The target was an Hpt domain-containing protein from Eubacteriales.

Target sequence: MNINECYQAMGADYEEVFGRLRSERLITKFVLKFPGDPSFSQLQSTLEEKNVEEAFRAAHTLKGVAQNLGFTPLYEATATLTEVLRAGNLPEDDNMMNAVAKEYERTVAAIEQLNA

Starting minibinder sequence: SLEEEFIIDLLKEMIEGARRGQFGPEAIRNALEQARRAGVMDNPEIARLYSILERELEEVKRRAQ

Modelled complex:
């Protein structure tokens, strides 16, 4: 699987990302590093703890990384949750976090295929 | 953080490419804006690389005139 197919598998657009970053080497390096980023697990744990401030920081970080790397479905799901947390609120149900988790798992699964 | 590492590498690559004439002003401006949007400018290395790339942008603009 190549980097373009990896982006297709996560529901994103590699041509858009390459147009911004101009370096397949840079993109591939950080795509492969993404599963090691702790912000998703930090978001999970801080929401379980009901720590809105730390959940916001984790969500904001995850959103920023997804945006920089062009992981569009993950970015959109995370952006929605980030705005609730920015306002100082916990989400009323699990729907937003389930959407983030779904797209995170889809993204990581695609990246694992890139290594294979 | 991964975001800081990403911005550092992006700025370094843009500086090198700008010095080799590989980028026009728009590509350089976009990278500078991406660093600002990431909110990592309190990192001293990023601030330093950002300033260097700003100077490269001005040099590239002069050559285009």
């Amino acid at each position: 699987m190549n980097i373009n197919e990896c982006y297709q598998a996560m529901g994103a657009d590699y041509e858009e990302v390459f147009g911004r970053l101009r370096s397949e080497r840079l993109i591939t390096k950080f795509v492969l590093k993404f599963p090691g980023d702790p912000s998703f697990s930090q978001l999970q744990s801080t929401l379980e703890e009901k720590n809105v401030e730390e959940a916001f920081r984790a969500a904001h970080t995850l959103k920023g990384v997804a945006q920089n790397l062009g992981f569009t479905p993950l970015y959109e799901a995370t952006a929605t949750l980030t705005e609730v947390l920015r306002a100082g609120n916990l989400p009323e149900d699990d729907n937003m976090m389930n959407a983030v988790a779904k797209e995170y798992e889809r993204t990581v699964a695609a990246i694992e295929q890139l290594n294979a | 953080s991964l975001e800081e590492e990403f911005i550092i590498d992006l700025l370094k690559e843009m500086i090198e490419g700008a010095r080799r004439g590989q980028f026009g002003p728009e590509a350089i401006r976009n990278a500078l804006e991406q660093a600002r949007r990431a909110g990592v400018m309190d990192n001293p290395e990023i601030a330093r690389l950002y300033s260097i790339l700003e100077r490269e942008l001005e040099e590239v603009k002069r050559r285009a005139q």

All structures, and all calls of stronger, weaker or unchanged binding, were computed rather than measured.

The first mutant combined E5Y and F6Y in the binder's first helix. Glu5 had lain against target Phe30 and formed a salt bridge with Lys33, while Phe6 had nestled among target Leu21, Leu26, Phe30, Asn68 and Leu69. The pair was predicted to weaken binding greatly. No reliable complex emerged, so neither replacement could be singled out, and the starting design remained the parent sequence.

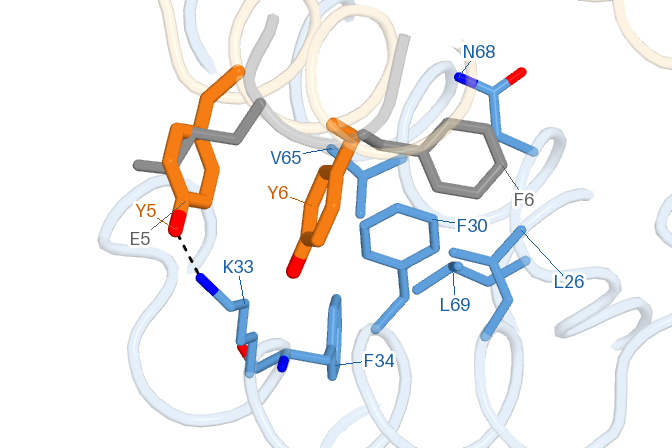
F6Y and E5Y are shown with old side chains in gray, new ones in orange and target residues, including Leu26, Phe30, Lys33 and Leu69, in blue. Each close-up shows one of several predicted models, with close polar atoms joined by dashes; a bond that most other predictions lack is treated as absent in the text.

E3M replaced a first-helix glutamate that only grazed target Gly64, Val65 and Asn68. It was predicted to strengthen binding and entered the parent sequence. Met3 settled against all three residues, probably because a flexible nonpolar chain suited this uncharged patch better than a carboxylate.

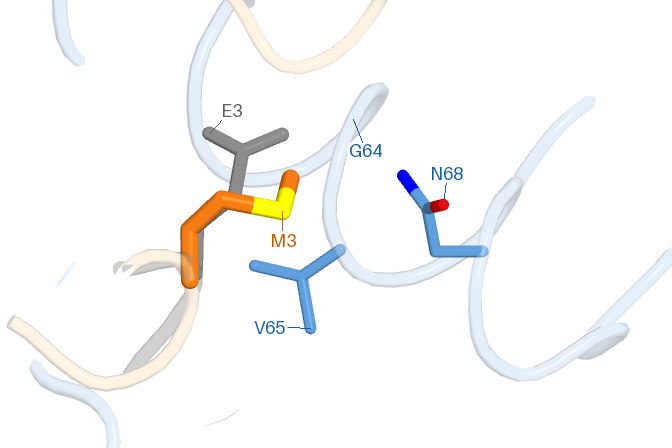
E3M is shown beside target Gly64, Val65 and Asn68.

F6Y, on its own, added a hydroxyl to the binder ring seated among the target's three leucines, Phe30 and Asn68. Predicted binding weakened sharply. The mutant could not be placed with confidence, suggesting that this largely hydrophobic site lacked either room or a hydrogen-bond partner for the hydroxyl.

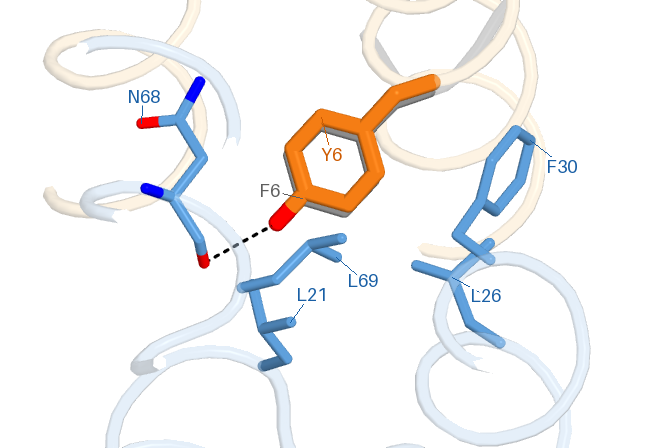
F6Y is shown among target Leu21, Leu26, Phe30, Asn68 and Leu69.

L2H altered the start of the first helix, where Leu2 touched target Phe30, Lys33, Phe34 and Asp37. This was predicted to weaken binding severely. No trustworthy pose was found, and the polar imidazole may have been a poor partner for the two target phenylalanines.

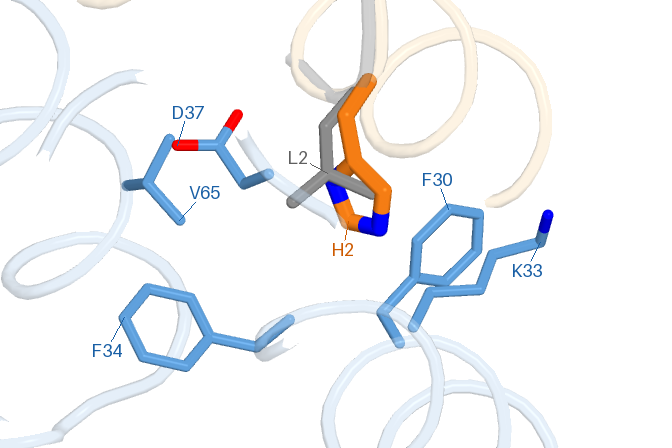
L2H is overlaid on the parent pose near target Phe30, Lys33, Phe34 and Asp37.

E5N exchanged the binder glutamate that contacted target Phe30 and Lys33 for a shorter, neutral amide. Binding was predicted to weaken. Asn5 still met Phe30 but made no salt bridge, so losing the negative charge near Lys33 was a plausible cause.

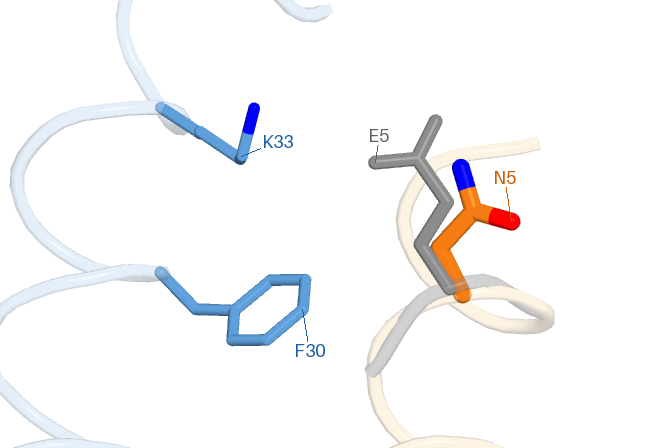
E5N is shown with target Phe30 and Lys33.

Another mutant carried E5H, D9G, L10Q and E13N along the first helix. Glu5 and Asp9 had both touched target Phe30 and paired with Lys33 and Lys29, respectively. Leu10 had covered target Leu21 and Leu26, and Glu13 had made a hydrogen bond to target Ser23 and a salt bridge to Arg25. Together the replacements were predicted to weaken binding greatly. His5 retained Phe30, Gly9 merely brushed Leu26, Gln10 kept only Leu21, and Asn13 hydrogen-bonded to the Leu21 backbone. Binder Phe6 also lost Leu26. The missing salt bridges and thinner hydrophobic packing probably both contributed.

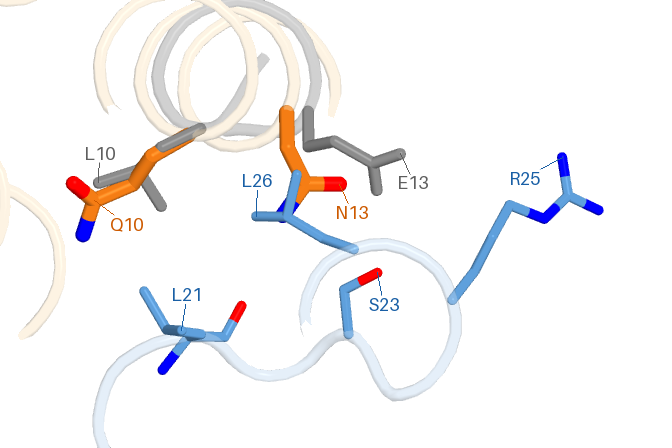
E13N and L10Q are shown with target Leu21, Ser23, Arg25 and Leu26.

L2I put an isomer in place of the binder leucine lying against target Phe30, Lys33, Phe34 and Asp37. The prediction was weaker binding. Ile2 traded Phe34 for Val65 and kept the rest, and its branching close to the backbone may have suited the helix or the site less well.

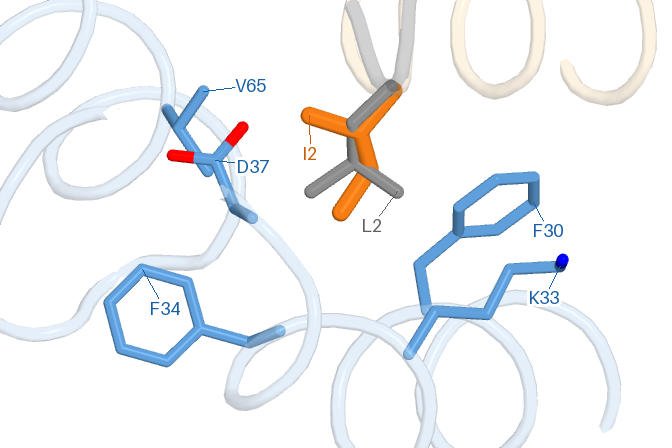
L2I is shown with target Phe30, Lys33, Phe34, Asp37 and Val65.

F23L and Q34I came together. Phe23, in a binder loop, had rested on target Arg22, and Gln34, in the second helix, had skimmed target Arg20, Leu21 and Asn68. The mutant was predicted to strengthen binding and became the parent sequence. Leu23 only grazed Arg22, Ile34 lightly touched Leu21 and Asn68, and binder Met14 now leaned on Arg22. A nonpolar neighbor for Leu21 may have helped, but these light contacts did not clearly explain the gain.

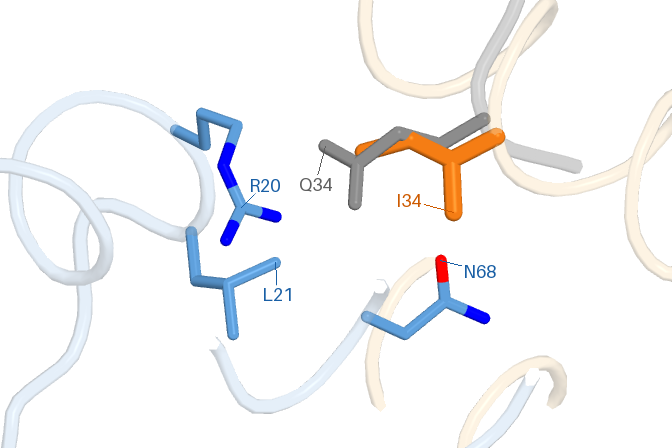
Q34I is shown near target Arg20, Leu21 and Asn68.

L23F restored the loop phenylalanine where leucine had scarcely reached target Arg22. Predicted binding was essentially unchanged, and the parent sequence kept Leu23. Phe23 regained its contact with Arg22 as binder Met14 lost its own, perhaps an even exchange. This pointed to Q34I as the likely source of the preceding gain.

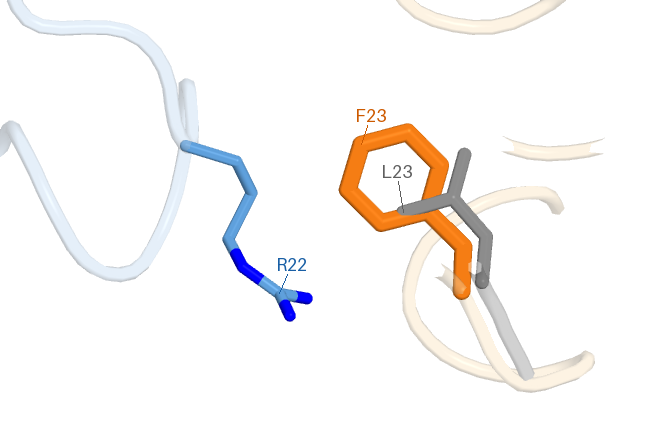
L23F is shown beside target Arg22.

The next mutant combined L2F, M14G, Q22V and L23I. Leu2 had contacted target Phe30, Lys33, Phe34 and Asp37, while Met14 had rested on target Arg22, which loop residues Gln22 and Leu23 brushed. Binding was predicted to stay about level, and the set was not adopted. Phe2 kept the leucine's partners and added target Val65 and Leu69, whereas the other three positions made no lasting contact. Broader packing by the ring may have offset losses at Arg22.

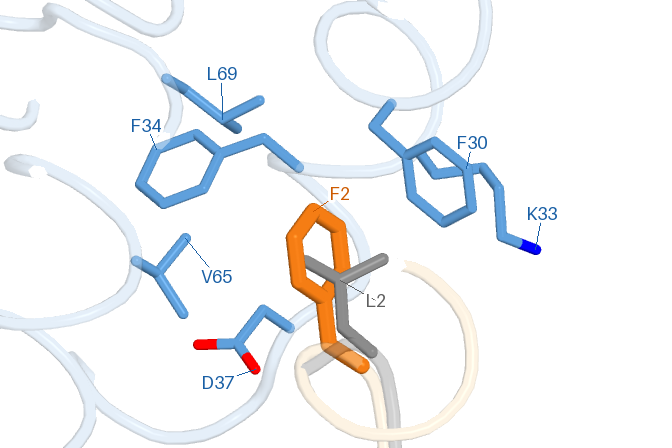
L2F is shown with target Phe30, Lys33, Phe34, Asp37, Val65 and Leu69.

F6D and I34Q changed both the binder ring in the target's leucine-rich site and the isoleucine at the edge of target Leu21 and Asn68. A large weakening of binding was predicted. There was no dependable pose to inspect. Burying a carboxylate among leucines would probably be costly, although its effect was not separated from that of I34Q.

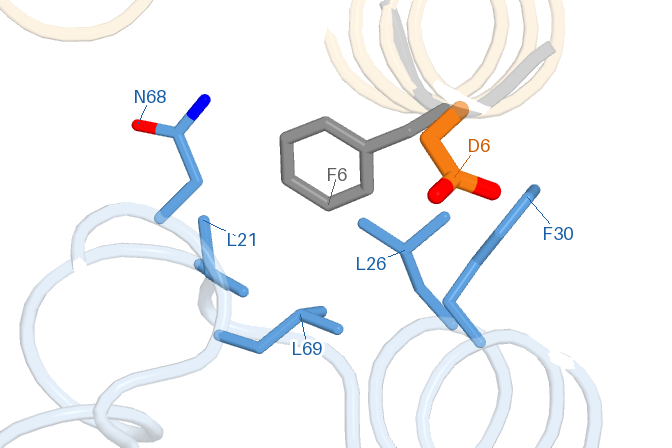
F6D is overlaid on the parent pose among target Leu21, Leu26, Phe30, Asn68 and Leu69.

M3S, E5M, F6Y and A27W were made at once. Met3 had covered target Gly64 and Val65, Glu5 had engaged target Phe30 and Lys33, Phe6 had filled the leucine-rich site, and Ala27 in the second helix had just reached target Arg22. The set was predicted to weaken binding drastically. Its placement was uncertain, and F6Y, already very damaging alone, may have been enough to account for the loss.

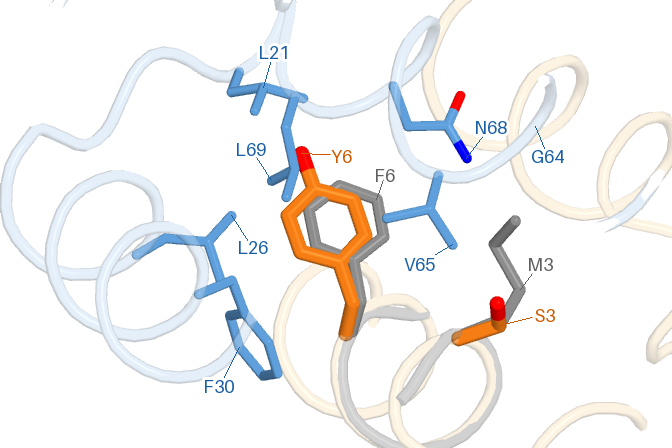
F6Y and M3S are overlaid on the parent pose with target residues including Leu26, Phe30, Gly64 and Val65.

M3H and D9M replaced the binder methionine over target Gly64 and Val65 and the aspartate that paired with target Lys29 and touched Phe30. Modelled binding weakened greatly. His3 kept the same neighbors, and Met9 lay against Leu26, Lys29 and Phe30 without a salt bridge. The lost charge pair, the more polar residue at position 3, or both could have been responsible.

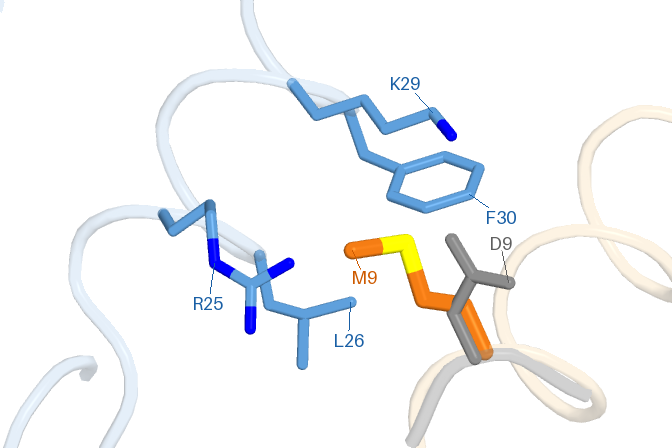
D9M is shown with target Arg25, Leu26, Lys29 and Phe30.

A38S added a hydroxyl to a second-helix alanine that had hardly touched target Asn68. The replacement was predicted to strengthen binding and was carried forward. Ser38 formed a hydrogen bond to Asn68, which apparently outweighed any repulsion from binder Arg37 now sitting close to target Arg20.

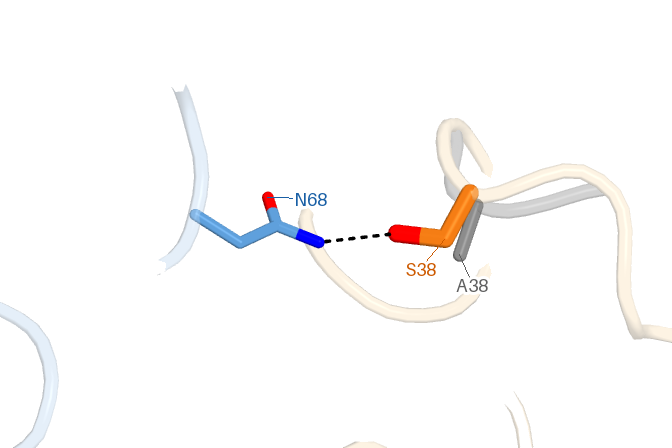
A38S is shown beside target Asn68.

M14Y replaced the first-helix methionine resting on target Arg22. It was predicted to leave binding much as it was, so the parent sequence stood. Tyr14 hydrogen-bonded to the backbone of target Leu21 instead, possibly swapping one interaction for another of similar worth.

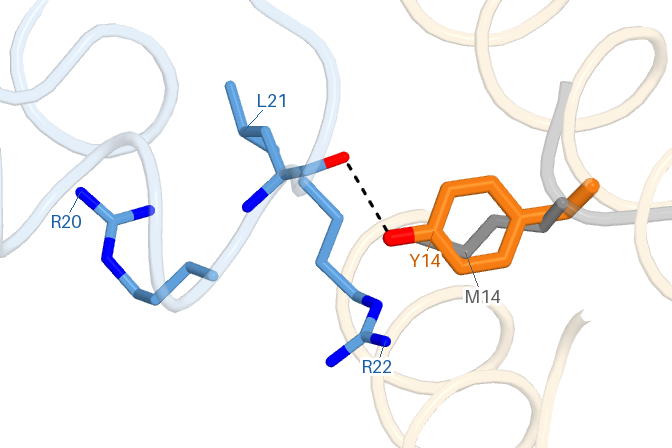
M14Y is shown near target Arg20, Leu21 and Arg22.

A further mutant joined E5D, E13V, M14F and Q22E. Glu5 had contacted target Phe30 and Lys33, Glu13 had hydrogen-bonded to target Ser23, and Met14 and, faintly, Gln22 had touched target Arg22. This combination was predicted to strengthen binding and became the parent sequence. Asp5 kept Phe30 and its negative charge but not the salt bridge, Val13 sat against Ser23, Phe14 spanned Leu21 and Arg22, and Glu22 had no stable contact. Binder Leu2 exchanged target Phe34 for Val65. Added nonpolar packing at positions 13 and 14 was a plausible reason, though no replacement was tested alone.

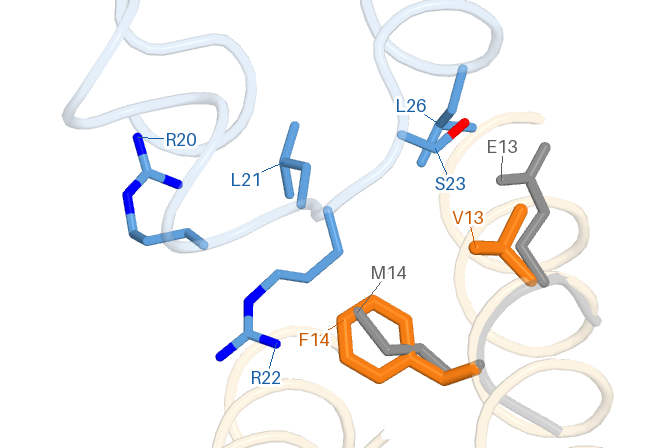
M14F and E13V are shown with target Arg20, Leu21, Arg22, Ser23 and Leu26.

F6K put lysine in place of the binder ring surrounded by target Leu21, Leu26, Phe30, Asn68 and Leu69. It was predicted to weaken binding severely. No convincing complex was modelled, consistent with a site that disfavored polar groups and charge of either sign.

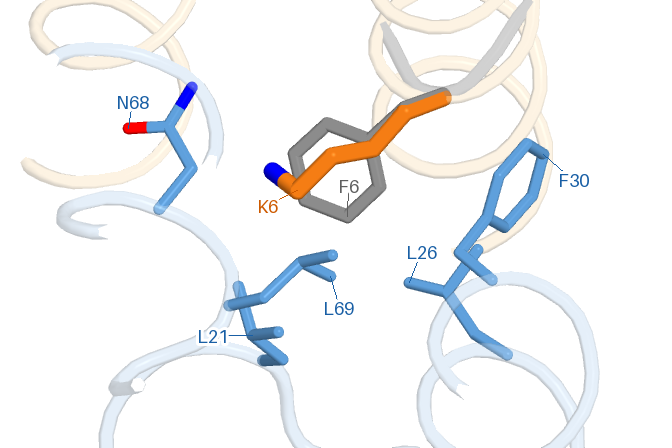
F6K is overlaid on the parent pose among target Leu21, Leu26, Phe30, Asn68 and Leu69.

The best design carried E3M, E5D, E13V, M14F, Q22E, F23L, Q34I and A38S, and was predicted to bind far more strongly than the start.

Final sequence: SLMEDFIIDLLKVFIEGARRGELGPEAIRNALEIARRSGVMDNPEIARLYSILERELEEVKRRAQ

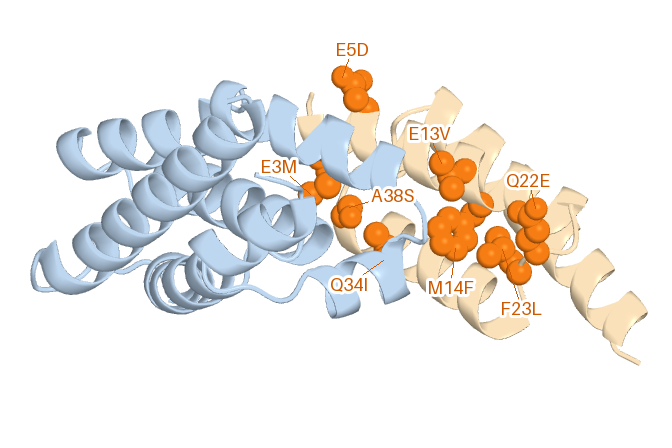
The final complex is shown with the target in pale blue, the binder in pale orange and side chains that differ from the start as orange spheres.

Overall, the predictions favored a first helix that presented a hydrophobic face to this target. Binder Phe6 was its center, set among target Leu21, Leu26, Phe30 and Leu69, with binder Leu10 alongside. Position 2 suited leucine, with phenylalanine tolerated in one combination, and position 3 suited methionine over target Gly64 and Val65. Val13 and Phe14 extended the face toward target Leu21, Arg22 and Ser23, though they were supported only as part of a group.

Around that face, the favored binders kept Asp9 paired with target Lys29 and an acidic residue at position 5. Their second helix supplied a nonpolar Ile34 and a hydrogen bond from Ser38 to target Asn68. The predictions argued against tyrosine or a charged residue at position 6, histidine or isoleucine at position 2, and removing the negative charges at positions 5 and 9.